Substitutions in an antibody against a core-binding domain protein

A glutamate sits midway along one helix of the site, with arginines and a histidine to one side and a phenylalanine and a leucine to the other. It belongs to the target, a core-binding (CB) domain-containing protein from an Actinomycetota bacterium.

Target sequence: MASDSSIEIFLSHLSVERGMSKNTLQSYRRDLHSFQEFLSLRNRSISSAETADVEAFISSLKDGELKPSSIARTVVAIRILHVK

Starting antibody Fv: VH: EVQLQQSGPELVQPGASVKISCKTSGYFNAYYVMHWVKQSHGKSLEWIGGIFPGDSGTSYKQSFKDKATLTVDKSSSTAYMELNSLTSEDSAVYYCATTQLKYWGQGTLVTVSA VL: DILLTQSPAILSVSPGERVSFSCRASQSVHAYLHWFQQRINGSPRLLIEYADSLASGIPSRFSGSGSGTDFTLTINSVESEDIADYYCQQGVGRNVTFGSGTKLEIK

Folding the sequences together gives this model.
């Protein structure tokens, strides 16, 4: 619940401050949902995530068939989400 | 575009164990979570647990923690779920599904009967 | 422990009719509500993600709406291949829950 709120606050910021399209916001939502899913299975939340968790998640994405640009977008979203 | 092929139906006696397989036709390491879901006849879907193939990390719904064991074999791109100490309440169709529940296997019917 | 209540349990409609499925969450899930179709002897199939985003390959006659606690799946002109059970789903990882389902019948 708290993790979902953090993601929606971040997406609302992108919508208002950057004027991003609905399709772009949904892409970020999917990326951050994947990260939240990874964390949840490790009994972590967005707020409790550590650098090692982020590195492990990004490593798992590089082992898959995701495009480099999708991985880069996910990394940016995670960094922004953890900065005030 | 991802296909998940599950092992065939199982008819087993109470008290036995069964191991269900889920093989991906694509690239297993593109799936950083494999979920397992139970569906009893005429009822809704119930999440059992998930496994992360990268380091075999697992998480279980509390009610399944002593019932199910999830494993993976990365070399064969196959995930497994073992159900132990079977009772008639375990009779159901069991599904594997990828990250975010996007792609699903065809299901494996498990029937526990005396 | 978020409960998803779907109503009604059964919808019976004629081909070409507009039909709506209801899903109510026991507490706010914001926009994190997804819809699945399950045909007889079939696997669940993702239709709508994040309340209103049509999944890849899903016909445009399907749409979703809502946020918070009240969500709707709509088929604007029902076809015979839409005979199925429909489920809403919320949550991620350990917190995944599904609704009780609504059965769609034609005629």
């Amino acid at each position: 619940m708290a993790s979902d709120s953090s993601i929606e606050i971040f997406l609302s910021h992108l919508s208002v401050e950057r004027g991003m399209s609905k399709n772009t916001l949904q892409s970020y939502r999917r990326d951050l949902h994947s990260f939240q899913e990874f964390l949840s299975l490790r009994n972590r939340s967005i707020s409790s995530a550590e650098t090692a968790d982020v590195e492990a998640f990004i490593s798992s994405l590089k082992d898959g068939e995701l495009k480099p640009s999708s991985i880069a977008r996910t990394v940016v979203a995670i960094r922004i989400l953890h900065v005030k | 575009e991802v296909q998940l092929q599950q092992s065939g139906p199982e008819l087993v006696q109470p008290g036995a164990s069964v191991k269900i397989s889920c093989k991906t036709s694509g690239y297993f390491n593109a799936y950083y979570v494999m979920h397992w879901v139970k569906q009893s006849h005429g009822k809704s879907l119930e999440w059992i647990g998930g496994i992360f193939p990268g380091d075999s990390g697992t998480s279980y719904k509390q009610s399944f923690k002593d019932k199910a064991t999830l494993t993976v074999d990365k070399s064969s791109s196959t995930a497994y779920m073992e159900l132990n100490s079977l009772t008639s309440e375990d009779s159901a169709v069991y599904y594997c599904a990828t990250t975010q529940l996007k792609y699903w296997g065809q299901g494996t019917l498990v029937t526990v009967s005396a | 422990d978020i409960l998803l209540t779907q109503s009604p349990a059964i919808l019976s409609v004629s081909p070409g009719e507009r039909v709506s499925f209801s899903c109510r969450a026991s507490q706010s899930v914001h926009a994190y509500l997804h819809w699945f179709q399950q045909r007889i002897n079939g696997s669940p199939r993702l239709l709508i993600e994040y309340a209103d985003s049509l999944a890849s390959g899903i016909p445009s006659r399907f749409s979703g709406s809502g946020s918070g606690t009240d969500f709707t799946l709509t088929i604007n002109s029902v076809e015979s291949e839409d005979i199925a059970d429909y489920y809403c789903q919320q949550g991620v990882g350990r917190n995944v829950t599904f609704g009780s389902g609504t059965k769609l019948e034609i005629k």

All structures here were models, and their effects on binding were computed rather than measured. Numbering is sequential along each chain. Binder residues carry VH or VL, and unprefixed residues are the target's. Each candidate was compared with its parent, the best design so far.

Candidate 1. VH N29F/G54R changed a CDR-H1 asparagine that grazed Ser60, Asp63 and Gly64, and a CDR-H2 glycine with no stable contact. The pair was flagged as probably binding more loosely than the parent. The complex could not be modeled reliably, leaving the cause unknown.

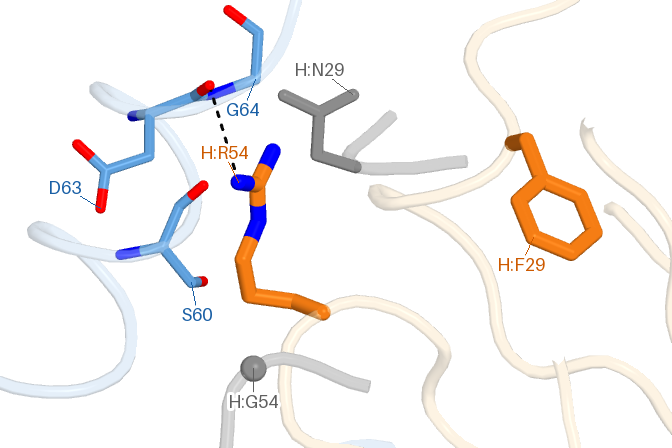
VH N29F/G54R near Ser60, Asp63 and Gly64, with old side chains gray, new ones orange and target residues blue. Only one of the repeated predictions is pictured each time, with dashes for its possible hydrogen bonds; some don't hold up in repeat predictions, and the text doesn't count them.

Candidate 2. VL G93S replaced a CDR-L3 glycine that brushed Glu37, Ser40 and Leu41. When modeled, it appeared to impair binding severely. No dependable pose emerged, but this loop may need glycine's small size or backbone freedom.

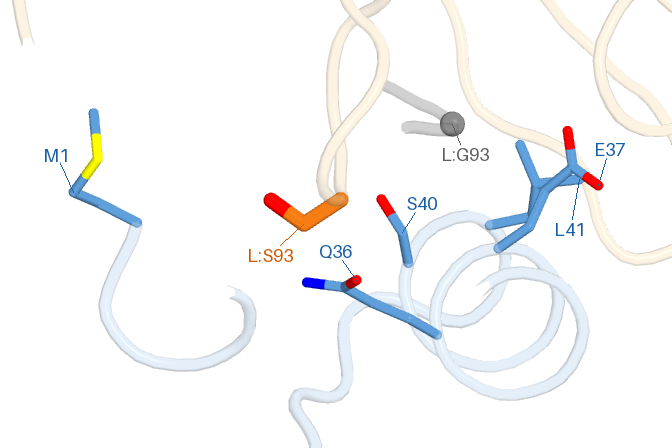
VL G93S laid onto the parent's pose, near Glu37, Ser40 and Leu41.

Candidate 3. VH F52L changed a CDR-H2 ring lying against Phe38, Arg42 and Ser60, while VL H30L changed a CDR-L1 histidine skimming Ser5 and Glu8. The computed verdict was beneficial, and this became the parent. VH Leu52 met Phe38, Leu41 and Arg42, and VL Leu30 rested on Ser5, although VL Arg94 lost its backbone hydrogen bond to Ser40. A branched side chain may fit the hydrophobic Phe38 and Leu41 patch better, but either substitution could have supplied the gain.

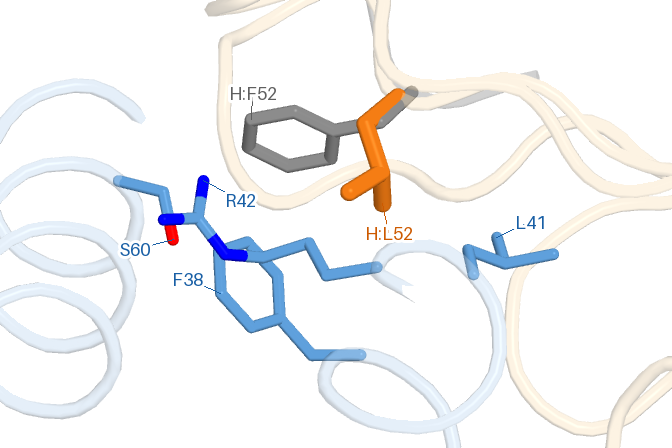
VH F52L with Phe38, Leu41, Arg42 and Ser60.

Candidate 4. VH A30P replaced a CDR-H1 alanine resting on Ser60. With it, the binder was predicted to hold the target about as firmly, so the parent stayed. Proline only grazed Ser60. Elsewhere, VH Thr99 gained a hydrogen bond to Glu37 while VH His35 lost packing there, suggesting that gains offset losses.

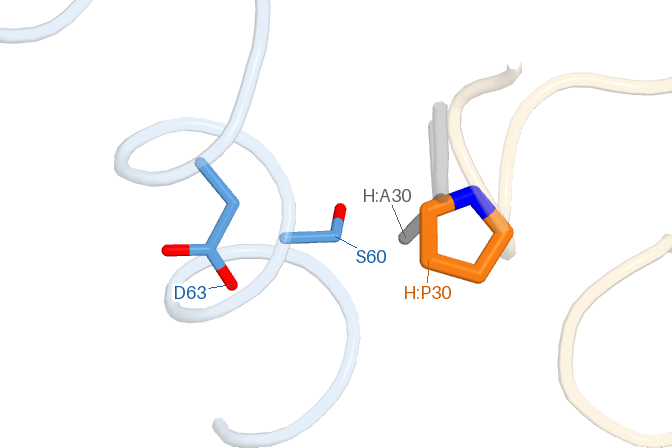
VH A30P near Ser60 and Asp63.

Candidate 5. VH L52Q changed the leucine against Phe38, Leu41 and Arg42, and VL V92I changed a CDR-L3 valine against His33, Gln36 and Glu37. The modeled complex suggested much looser binding. Isoleucine kept the valine's partners, but glutamine retained only Phe38, and VH Gln100 lost its backbone hydrogen bond to Glu37. A polar amide probably suited the hydrophobic patch poorly, though the larger isoleucine may also have contributed.

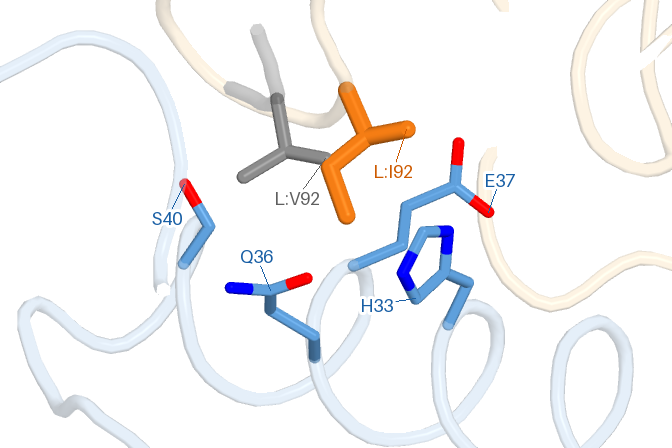
VL V92I with His33, Gln36, Glu37 and Ser40.

Candidate 6. VH D55E/T99V changed a CDR-H2 aspartate salt-bridged to Arg42 and a CDR-H3 threonine brushing Ser34 and Glu37. The prediction was that the pair made the antibody bind worse. Glutamate kept the bridge and reached Phe38, but valine made no lasting contact, and VH Gln100 lost its backbone bond to Glu37. Either substitution may have disturbed the fit around Glu37.

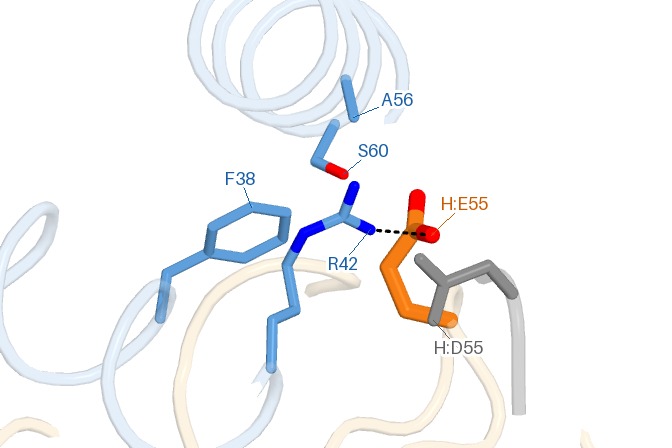
VH D55E with Phe38, Arg42, Ala56 and Ser60.

Candidate 7. VH Y31D removed a CDR-H1 ring contacting Ser60, Leu61 and Leu66. VL Y32R removed a CDR-L1 ring that hydrogen-bonded to Glu8 and lay against Ser3, Arg29 and His33. Binding was flagged as probably far looser. No trustworthy pose resulted, though trading tyrosine for a positive charge beside Arg29 was one plausible cost.

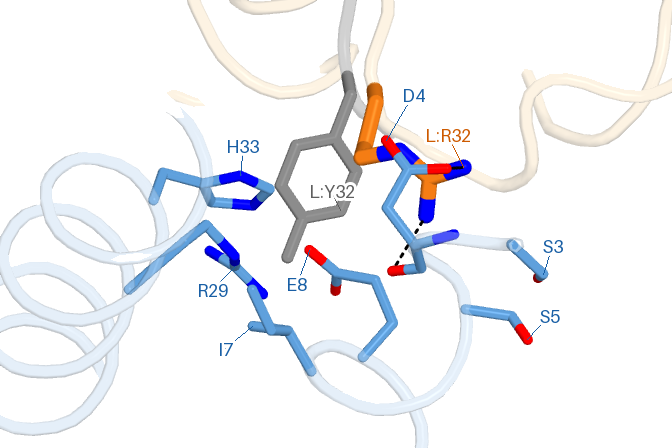
VL Y32R with Ser3, Glu8, Arg29 and His33.

Candidate 8. VH I51N replaced a CDR-H2 isoleucine that just reached Leu41. In the model, it appeared to leave binding unaffected and was not kept. Asparagine was similarly peripheral. VH Asp55 lost its bridge to Arg42, perhaps offset by VL Arg94 regaining its backbone bond to Ser40.

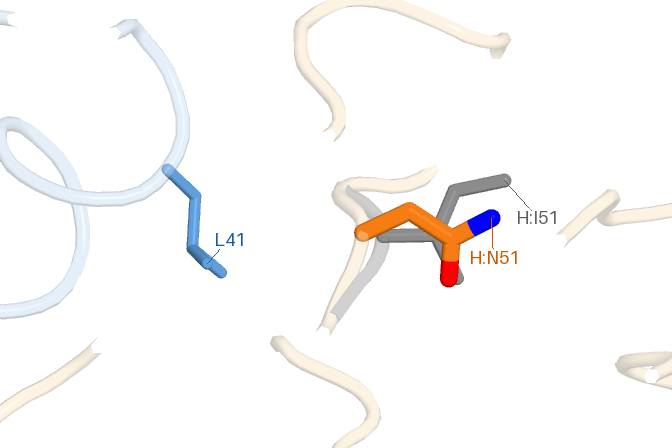
VH I51N beside Leu41.

Candidate 9. VH Y27V shortened a CDR-H1 side chain leaning on Glu65. The computed verdict was inconsequential, and the parent stayed. Valine lost that contact, which suggested it had contributed little.

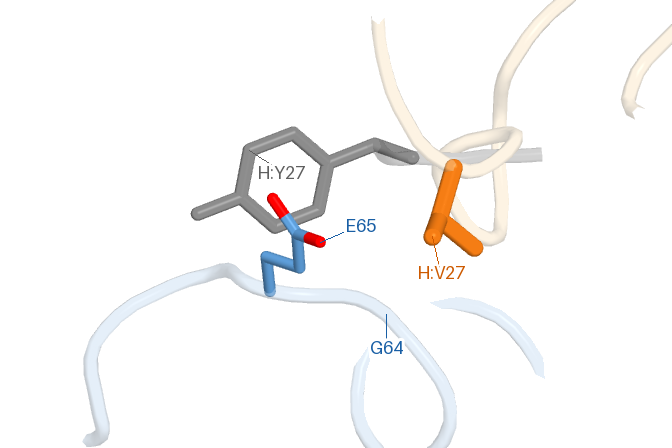
VH Y27V near Gly64 and Glu65.

Candidate 10. VL Q27S replaced a CDR-L1 glutamine grazing Ala2. With serine, the binder was expected to hold about as firmly, and the substitution was dropped. Serine had no stable partner and VL Asn95 left Met1, so these contacts with the target's N-terminus seemed dispensable.

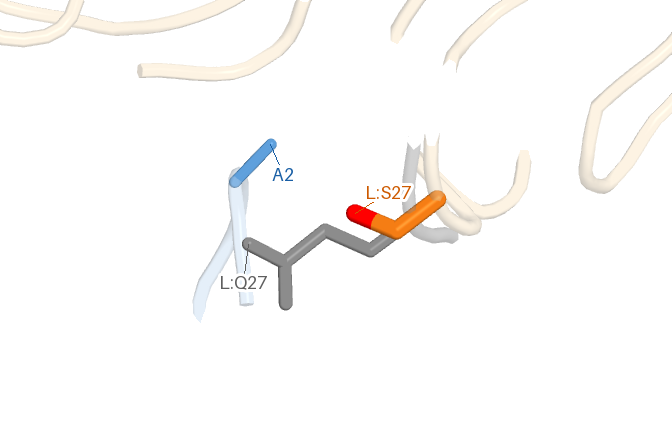
VL Q27S near Ala2.

Candidate 11. VL L30D/E49A changed the leucine on Ser5 and a framework glutamate salt-bridged to Arg30. The modeled complex suggested looser binding. Aspartate lay against Glu8, and alanine had no steady partner. Both the meeting of acidic side chains and the missing bridge were plausible penalties.

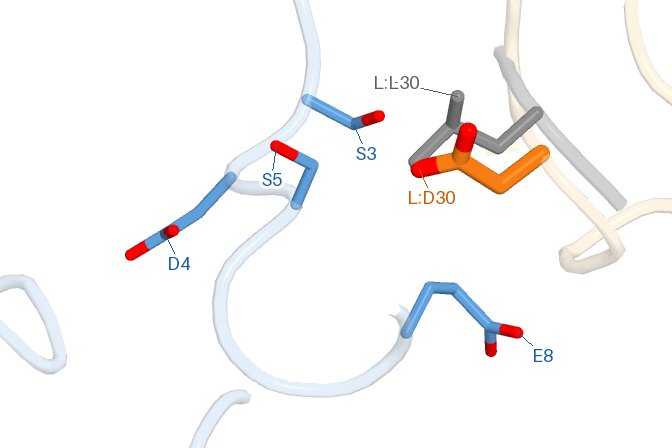
VL L30D with Ser3, Asp4, Ser5 and Glu8.

Candidate 12. VH Y31H replaced the tyrosine against Ser60, Leu61 and Leu66. The antibody was predicted to bind no differently, so the parent stayed. Histidine made no persistent contact, implying that this packing mattered little and that VL Y32R may have been the costlier part of candidate 7.

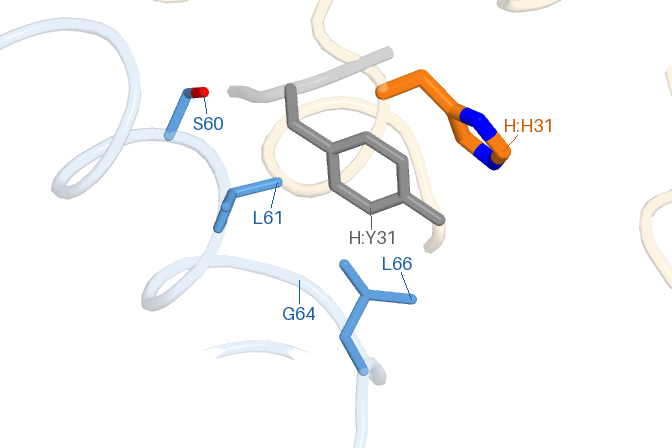
VH Y31H with Ser60, Leu61, Gly64 and Leu66.

Candidate 13. VH I51Y/S59P changed a CDR-H2 isoleucine grazing Leu41 and a serine resting against it. The pair was flagged as probably indistinguishable from the parent and was not kept. Proline maintained the Leu41 contact, while tyrosine did not. New hydrogen bonds elsewhere, to Glu37 and Ser40, may have balanced losses that included the Arg42 salt bridge.

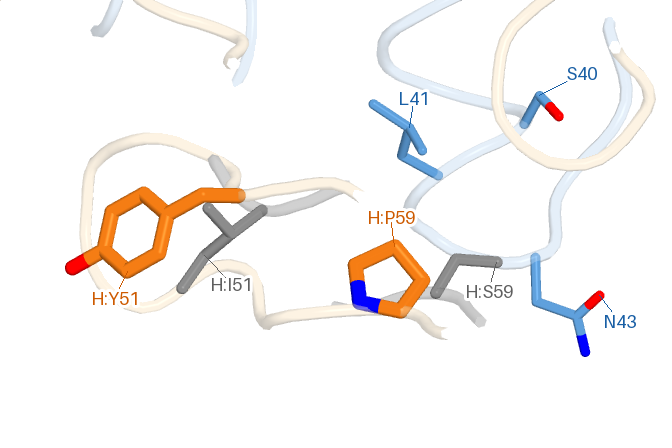
VH I51Y/S59P with Ser40, Leu41 and Asn43.

Candidate 14. VH Y31F/L52S changed the tyrosine on Ser60, Leu61 and Leu66 and the leucine on Phe38, Leu41 and Arg42. As modeled, the pair appeared to impair binding. Phenylalanine found no stable partner, and serine only skimmed the leucine's former neighbors. Since VH Tyr31 had tolerated histidine, lost hydrophobic bulk at VH position 52 was the likelier cause.

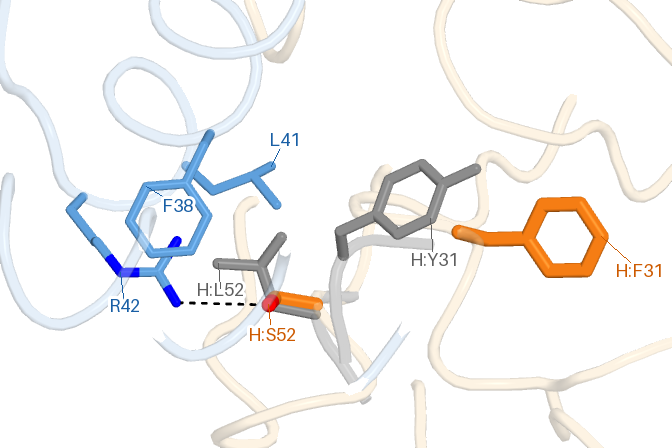
VH Y31F/L52S near Phe38, Leu41 and Arg42, with the parent laid onto the new pose.

Candidate 15. VH A30Q changed the alanine on Ser60, and VL E49W changed the glutamate paired with Arg30. The computed verdict was detrimental. Glutamine brushed Gly64 and Glu65, while tryptophan lay against Arg30 without balancing its charge. As in candidate 11, the lost salt bridge was a suspect, though neither candidate isolated it.

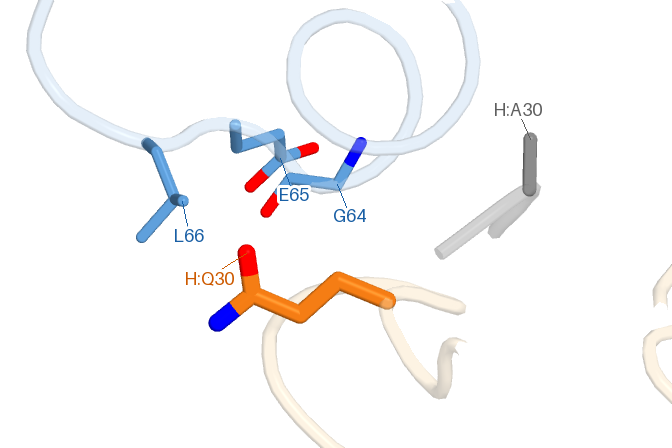
VH A30Q near Gly64, Glu65 and Leu66, with the parent laid onto the new pose.

Candidate 16. VH Q100R replaced a CDR-H3 glutamine that hydrogen-bonded to Ser34 and the Arg30 backbone and made a backbone bond to Glu37. With arginine, the binder was predicted to hold more firmly, and this became the parent. The Ser34 and Glu37 bonds survived, and the longer side chain lay against Arg30. That packing may have outweighed repulsion between the like charges, but the contacts did not fully explain the gain.

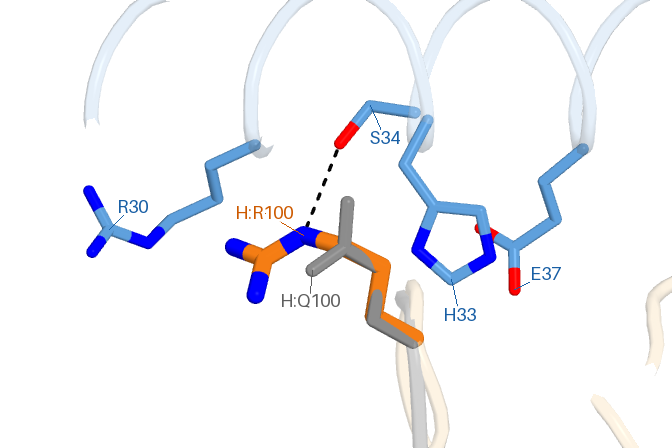
VH Q100R with Arg30, His33, Ser34 and Glu37.

Candidate 17. VH G54T/G57I replaced CDR-H2 glycines, the first without a stable contact and the second grazing Leu41. The modeled complex suggested tighter binding, and both were kept. Threonine lightly touched Ser60 and Asp63, isoleucine settled against Arg42, and VH Tyr27 regained a Glu65 contact lost in candidate 16. The new side chains may have filled space or steadied the loop, though neither was tested alone.

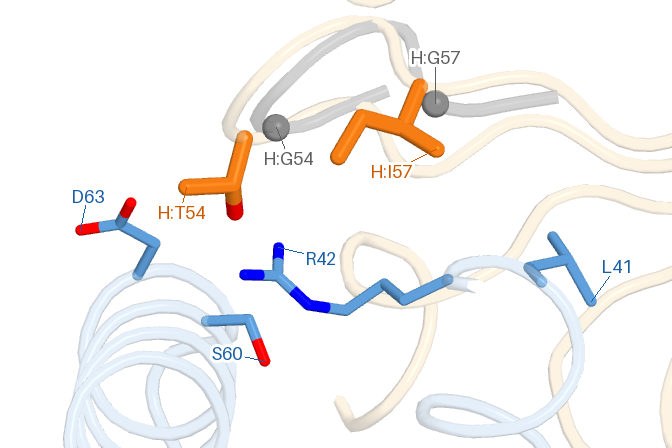
VH G54T/G57I with Leu41, Arg42, Ser60 and Asp63.

Candidate 17 was the best design overall, carrying VH F52L/G54T/G57I/Q100R and VL H30L. It was predicted to bind far better than the start, with moderate confidence in the modeled interface.

Final design: VH: EVQLQQSGPELVQPGASVKISCKTSGYFNAYYVMHWVKQSHGKSLEWIGGILPTDSITSYKQSFKDKATLTVDKSSSTAYMELNSLTSEDSAVYYCATTRLKYWGQGTLVTVSA VL: DILLTQSPAILSVSPGERVSFSCRASQSVLAYLHWFQQRINGSPRLLIEYADSLASGIPSRFSGSGSGTDFTLTINSVESEDIADYYCQQGVGRNVTFGSGTKLEIK

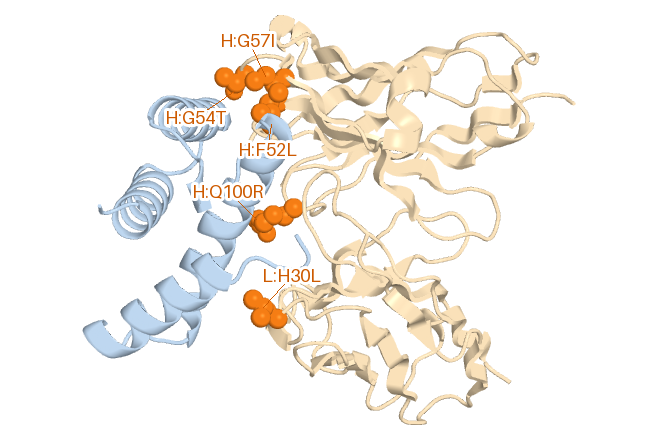
The whole final complex, with the target pale blue, the binder pale orange and side chains differing from the start as orange spheres.

Against this target, the predictions favored hydrogen-bonding partners for Ser34 and Glu37, supplied by VH Tyr32, VH His35 and VH Arg100. Around Phe38, Leu41 and Arg42, they favored designs with aliphatic side chains at VH positions 52 and 57, alongside VH Thr54. Toward the other end of the site, the preferred designs had VL Leu30 on Ser5, the aromatic VL Tyr32 and VL Tyr50 against Arg29 and His33, and the acidic VL Glu49 opposite Arg30. VH positions 27, 30, 31 and 51 and VL position 27 each tolerated a substitution without predicted gain. The clearest thing to avoid was serine in place of VL Gly93. On the less certain evidence of paired substitutions, the predictions also disfavored polar residues at VH position 52, arginine at VL position 32 and loss of the acid at VL position 49.